# Nanobody design against a tetratricopeptide repeat protein

The target was a tetratricopeptide repeat protein, possibly a single domain of it. Its site was a largely helical surface of aromatic and small side chains, with a few charged residues.

Target sequence: DATAQFLLGFAYATGEGVRQDNRTAVEWFRKAADQGDAKAQYYLGVAYATGKGVRQDNRTAVEWYRKAADQGDATAQYNLG

Starting nanobody (VHH): QVQLVESGGGLVQAGGSLRLSCAASGISSSHNTMAWYRQDPGKQRALVARIFSDGFTVYDDSVKGRFTISRDNAKNTVHLQMNSLKPEDTAVYYCNAIDDYTYARYWGQGTQVTVSS

Folding the sequences together gives this model.
Amino acid sequence: DATAQFLLGFAYATGEGVRQDNRTAVEWFRKAADQGDAKAQYYLGVAYATGKGVRQDNRTAVEWYRKAADQGDATAQYNLG
Amino acid sequence: QVQLVESGGGLVQAGGSLRLSCAASGISSSHNTMAWYRQDPGKQRALVARIFSDGFTVYDDSVKGRFTISRDNAKNTVHLQMNSLKPEDTAVYYCNAIDDYTYARYWGQGTQVTVSS
């Protein structure tokens, strides 16, 4: 379930209920994002923009933001502007 | 800096309602995730409800159907509408914000909710 995978990624990103781990968070975000979960695409974009759990890469971040924005994610649209 | 100020707590009889409010400053409403937690004496804070920047919500099972979390991004506020209150809902309620970019967590000072029979 993409929503469940997103929420698990969020838990690892924030350390709620689990030991905080950016790499694990990105792994879960990527699974949900590949299934089209806009929240996961947004947070994966943030991970690439900030280098949290992946090597920083603004081009990749923009690609993920664009996918979330194409689904109407206002936060992703703001980040592209 | 980041500041979260809760209001709306108080004493209410069982079956009644309260609306908690939290005003945030120093943090962008477009890049945060907001939540309400509760804390019972001697226990760790527990999630009651969370609302993401896009409006997606998550609730603890014990409050589903009775509590509604909402946010007003223009005013940078989050609210918890608490209906059908029970004595078991008595706790200190804390506003929480998480910065989407840094994952930094911020807490308000808490507001007491007391539900009498």

Structures and binding outcomes alike were computed predictions, not measurements. Numbering runs sequentially along each chain, without an antibody scheme.

In the starting model, CDR1 met target T75 and Y78, CDR2 covered target F6, L7, F10 and K39, and CDR3 hydrogen-bonded to target Y42, Y43 and N79. Binder Y37, R50 and R105 engaged target E16. Each trial modified the incumbent, the best design up to that point.

## Trial 1: S30T and D100E

S30T in CDR1 and D100E in CDR3 ranked about level with the starting design, which remained the incumbent. The new residues kept the backbone hydrogen bond to target T75 and the bonds to target Y42 and Y43, respectively, although binder T33 lost its bond to Y43. These conservative replacements appeared tolerable together.

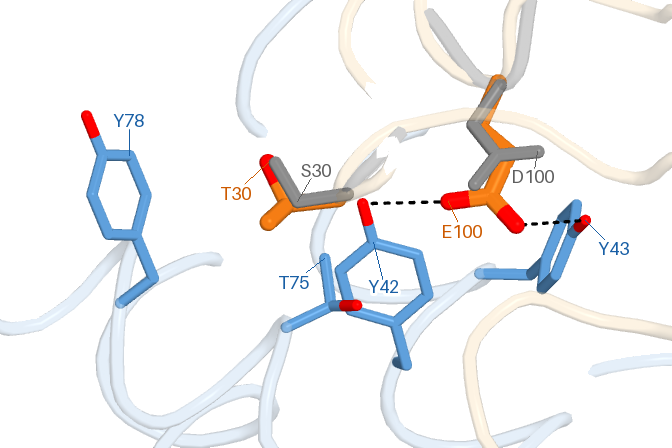
D100E and S30T, with old side chains in gray, new ones in orange, and target Y42, Y43, T75 and Y78 in blue. In every panel, a dashed line is a polar contact in that particular model; some don't hold up in repeat predictions, and the text doesn't count them.

## Trial 2: T102Y

T102Y in CDR3 left the ranking essentially unchanged and was not kept. Tyrosine rested against target K52, which threonine had only grazed, and binder Y103 gained contact with target T14. The extra packing brought no evident benefit.

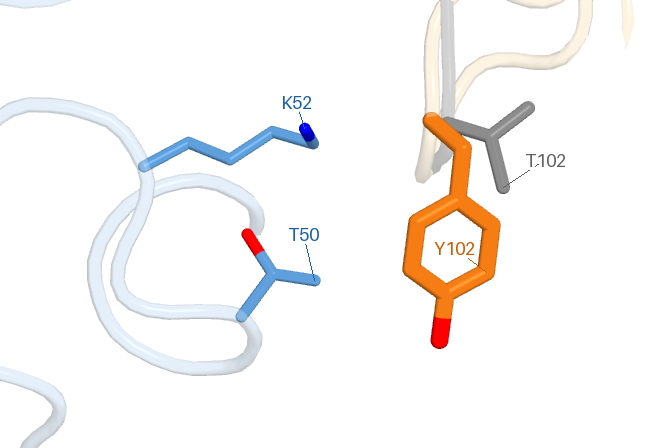
T102Y beside target T50 and K52.

## Trial 3: Y101A, Y103H and R105L

The CDR3 replacements Y101A, Y103H and R105L ranked far worse. In the incumbent, Y101 hydrogen-bonded to target N79, Y103 lay against target A13 and K52, and R105 formed a salt bridge with target E16. The variant could not be placed reliably, so losing these interactions was only a plausible explanation.

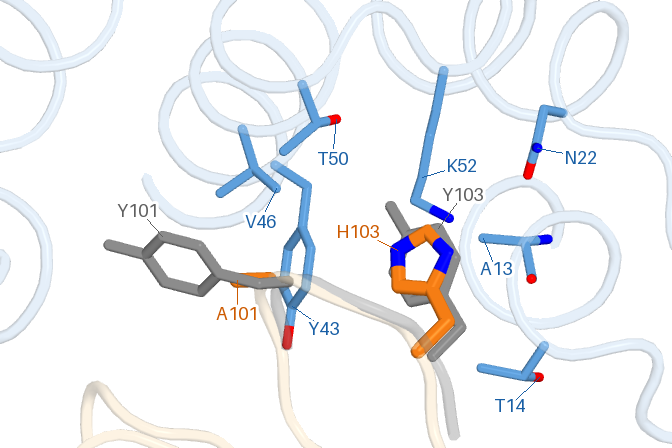
Y103H and Y101A with target A13, Y43, V46 and K52.

## Trial 4: S30I, D54E and T57A

S30I in CDR1, with D54E and T57A in CDR2, ranked better and became the incumbent. Isoleucine exchanged a backbone hydrogen bond to target T75 for packing against T75 and Y78, whose methyl group and ring suit a hydrophobic partner. Binder E54 left target K39, touched the like-charged target D73 and bonded to the backbone of target A74. Position 57 made no consistent contact in either form. No single replacement could be credited.

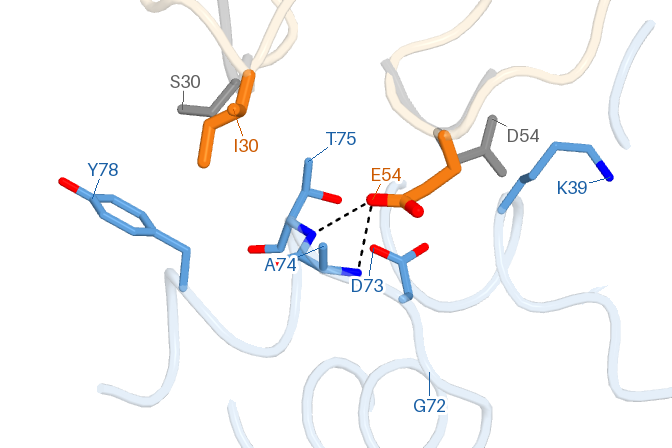
D54E and S30I with target K39, D73, A74, T75 and Y78.

## Trial 5: T33S

T33S in CDR1 ranked better and was carried forward. Threonine had packed against target F10 and hydrogen-bonded to target Y43, whereas serine only brushed them. Binder E54 also stopped packing against target D73. Easing that contact between acids might have helped, but the contacts offered no clear explanation.

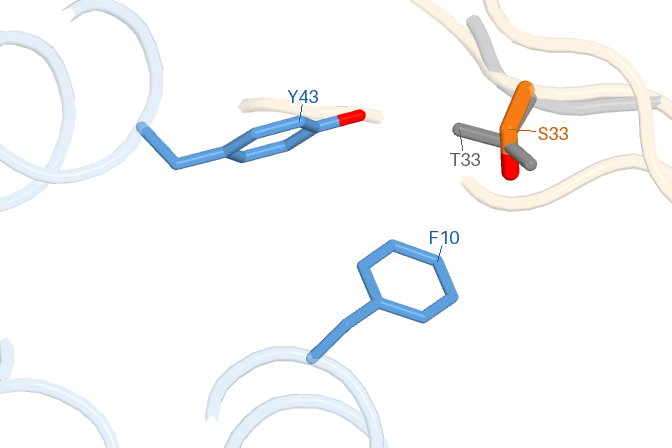
T33S beside target F10 and Y43.

## Trial 6: R50W, F52L and Y103L

With R50W and F52L in CDR2 and Y103L in CDR3, the design ranked far worse. Binder R50 had touched target F10, F52 had nestled among target F6, F10, K39 and Y43, and Y103 had met target A13 and K52. Reshaping both patches may have spoiled the fit, but no dependable model of the complex emerged.

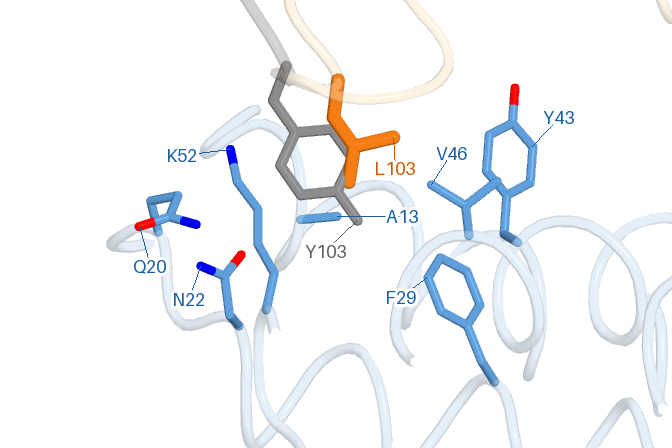
Y103L with target A13, N22, F29 and K52.

## Trial 7: R50E and Y103W

Pairing R50E in CDR2 with Y103W in CDR3 ranked far worse. Tryptophan kept tyrosine's partners and added target N22, F29 and A47, while glutamate nearly lost contact with target F10. Binder R50 had paired with target E16 in the starting model, so charge repulsion was a possible cause, though a cost from the bulkier tryptophan could not be excluded.

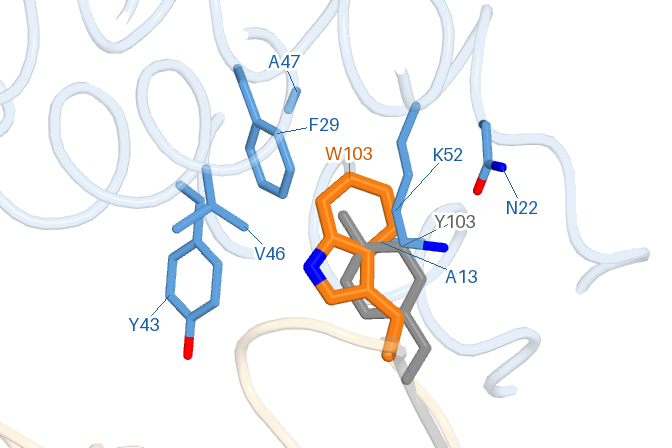
Y103W among target A13, N22, F29, A47 and K52.

## Trial 8: F52H, F56S and V58L

F52H, F56S and V58L, all in CDR2, ranked far worse. Histidine retained target F6 and F10 but lost K39 and Y43, serine lost target T3, and leucine scarcely reached target L7. The salt bridge from binder R105 to target E16 also disappeared. More polar side chains probably covered this largely hydrophobic patch less well.

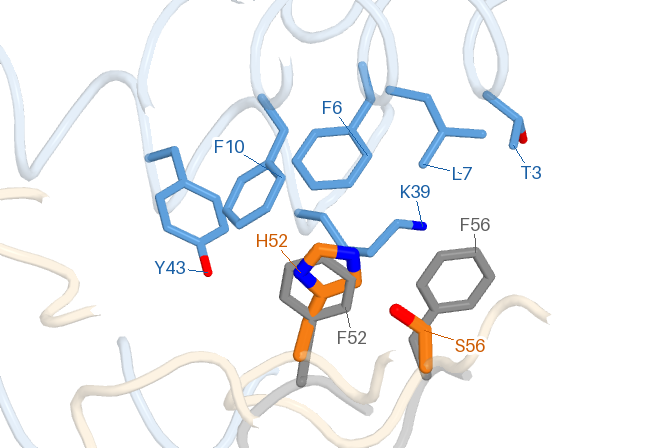
F52H and F56S with target T3, F6, F10, K39 and Y43.

## Trial 9: Y103V

On its own, Y103V in CDR3 ranked worse. Tyrosine's packing against target A13 and K52 dwindled to glancing contacts with these residues and target Q20. Binder I98 lost its packing on target F10, while target E16 lost packing from binder Y37 and its salt bridge to binder R105. Valine seemed too short to fill the ring's place.

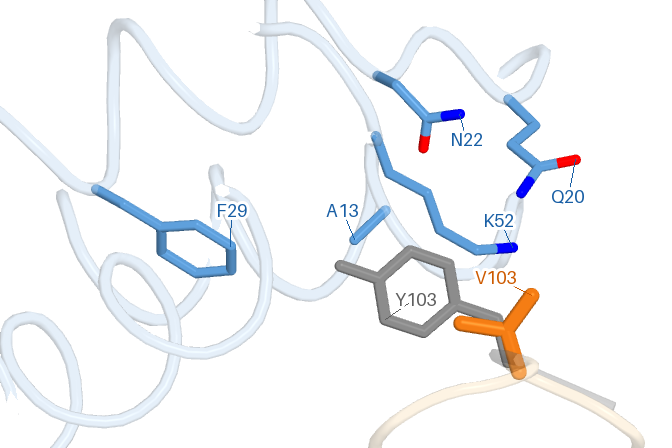
Y103V near target A13, Q20 and K52.

## Trial 10: E54D and R105H

E54D, a reversion in CDR2, and R105H in CDR3 ranked better, giving a new incumbent. By this stage binder E54 formed a salt bridge with target K39; the shorter aspartate kept it and no longer sat close to target D73. Histidine gave up arginine's salt bridge to target E16 but preserved a bond to the backbone of target T14.

Binder I30 and L47 gained packing on target T75 and E16, respectively, while binder S53 lost its bond to T75. Reduced repulsion may have contributed, but neither replacement was tested alone.

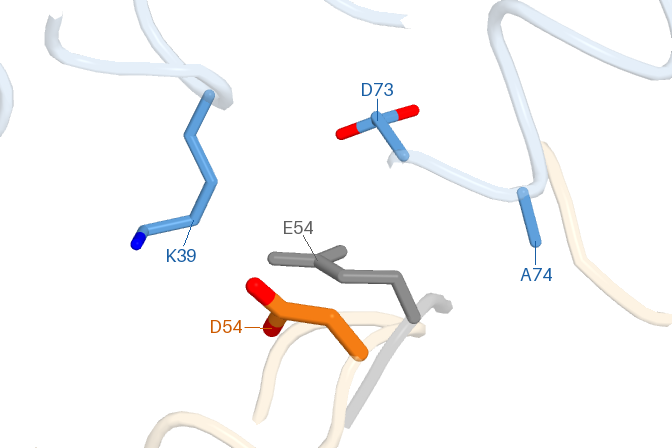
E54D with target K39, D73 and A74.

## Trial 11: H31N and N32Y

The CDR1 pair H31N and N32Y ranked far worse. Asparagine hydrogen-bonded to target Y42 and N79 but lacked histidine's packing against target Y42, T75 and Y78. Binder position 32 had no stable target contact before or after. The missing histidine ring was a likely cost, although the new tyrosine could also have disturbed the loop.

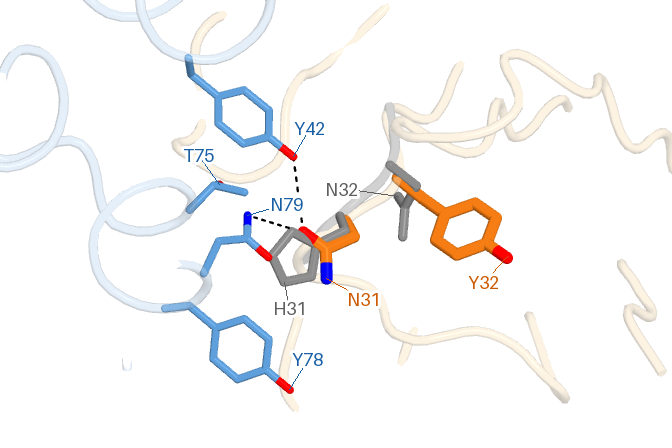
H31N and N32Y with target Y42, T75, Y78 and N79.

## Trial 12: F52I, D100Y and Y101L

Combining F52I in CDR2 with D100Y and Y101L in CDR3 ranked far worse. The replacements removed the ring lying on target F6, L7 and F10, the carboxylate bonded to target Y42 and Y43, and the tyrosine bonded to target N79. The predicted complex was too uncertain to show what the new side chains did.

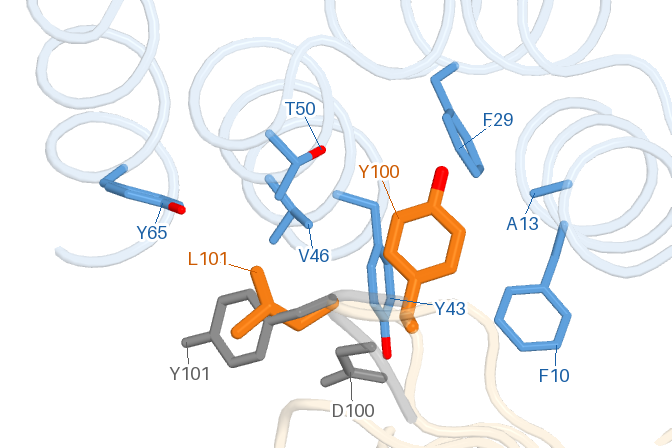
D100Y and Y101L with target F10, Y43, V46 and Y65.

## Trial 13: Y103S

The CDR3 replacement Y103S ranked worse. Serine hydrogen-bonded to the backbone of target A13 but surrendered the packing on target A13 and K52, and binder L47 lost contact with target E16. As with valine, the result suggested that a small side chain could not replace tyrosine's surface, even with an added bond.

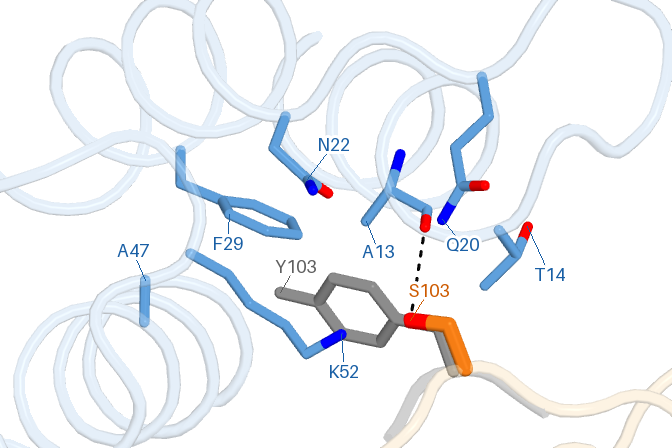
Y103S near target A13, T14 and K52.

## Trial 14: F52L, I98F and Y103R

F52L in CDR2, together with I98F and Y103R in CDR3, ranked far worse. Leucine lost target L7 and Y43, while phenylalanine kept isoleucine's contacts with target F10 and T14. Arginine bonded to target N22 and stayed against the like-charged target K52, but left A13. Binder D54 and F56 also lost packing, so a looser CDR2 may have contributed.

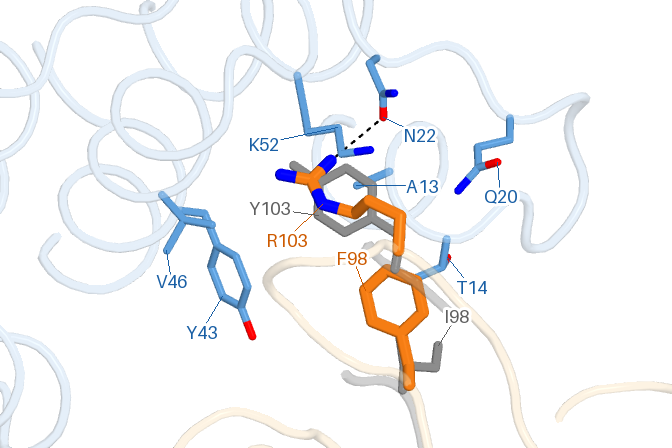
Y103R and I98F with target A13, T14, N22 and K52.

## Trial 15: D100V and Y101F

With D100V and Y101F in CDR3, the design ranked far worse. Valine still packed against target Y42 and Y43, and both new residues touched target V46, but their predecessors' hydrogen bonds to target Y42, Y43 and N79 vanished. Binder H31 also lost its bond to N79. These target groups apparently needed polar partners as well as packing.

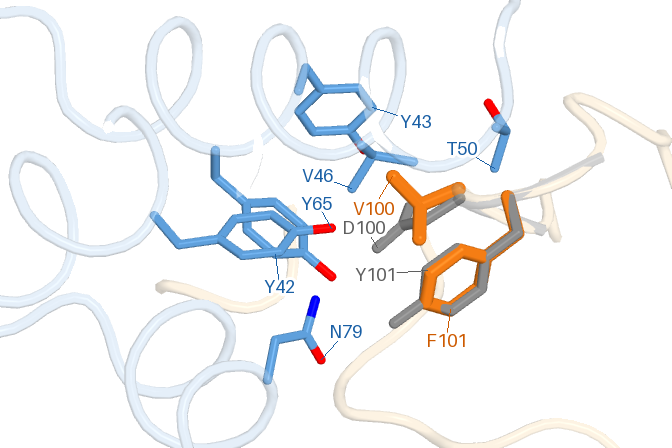
Y101F and D100V with target Y42, Y43, V46 and N79.

## Trial 16: I30Y

I30Y in CDR1 ranked worse than the incumbent. Tyrosine stayed against target Y78 but traded packing on target T75 for a backbone hydrogen bond. Binder D54 again lay near target D73, and binder L47 left target E16. The compact isoleucine perhaps seated the nanobody more favorably.

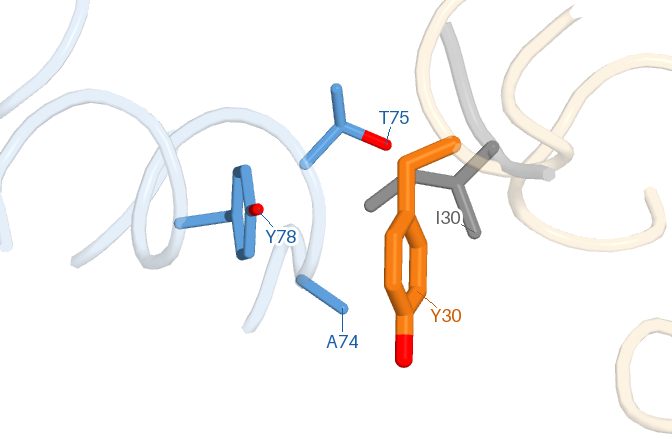
I30Y beside target A74, T75 and Y78.

## Trial 17: F52M, I98P and H105K

F52M in CDR2 plus I98P and H105K in CDR3 ranked far worse. Methionine lost target L7, F10 and Y43, proline only skimmed F10, and lysine touched target T14 without histidine's bond to its backbone. CDR1 contacts thinned too. Uncovering F10 and constraining the loop with proline were both plausible causes.

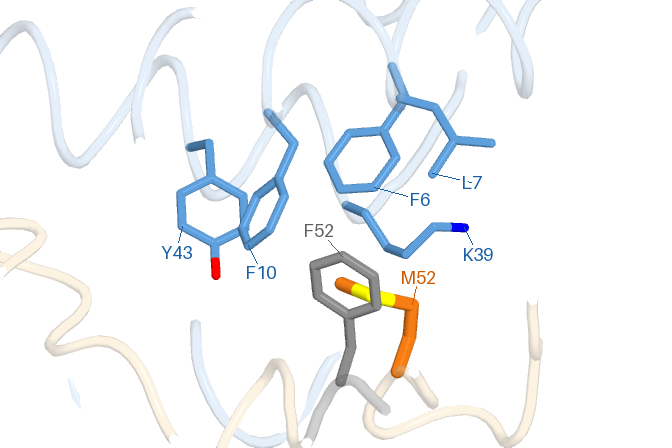
F52M among target F6, L7, F10, K39 and Y43.

## The resulting design

The best design came from trial 10 and ranked far better than the start, with a confidently predicted interface. It carried S30I, T33S, T57A and R105H, position 54 having returned to aspartate.

Final sequence: QVQLVESGGGLVQAGGSLRLSCAASGISSIHNSMAWYRQDPGKQRALVARIFSDGFAVYDDSVKGRFTISRDNAKNTVHLQMNSLKPEDTAVYYCNAIDDYTYAHYWGQGTQVTVSS

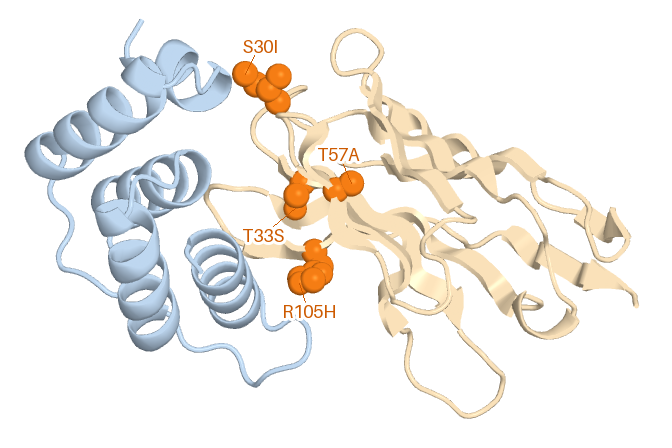
The final complex, with the target in pale blue, the binder in pale orange and side chains differing from the start as orange spheres.

## What the predictions favored

The predictions favored hydrophobic cover over target F6, L7 and F10, supplied by binder F52, F56, V58 and I98. Every design lacking F52 ranked far worse, though each carried other replacements. Target Y42, Y43 and N79 were best served by residues that both packed and hydrogen-bonded: binder H31, Y101 and an acid at position 100.

Single replacements supported serine over threonine at binder position 33, isoleucine over tyrosine at 30, and tyrosine over small side chains at 103. The preferred charge pattern placed binder D54 against target K39, clear of target D73, and binder R50 against target E16, assisted by framework Y37. The salt bridge from binder position 105 appeared dispensable.

The changes to avoid were shrinking binder Y103 and, on evidence from combined replacements only, removing the rings at 31, 52 and 56, stripping the polar groups at 100 and 101, or reversing the charge at 50. Added contacts alone did not reliably improve predicted binding.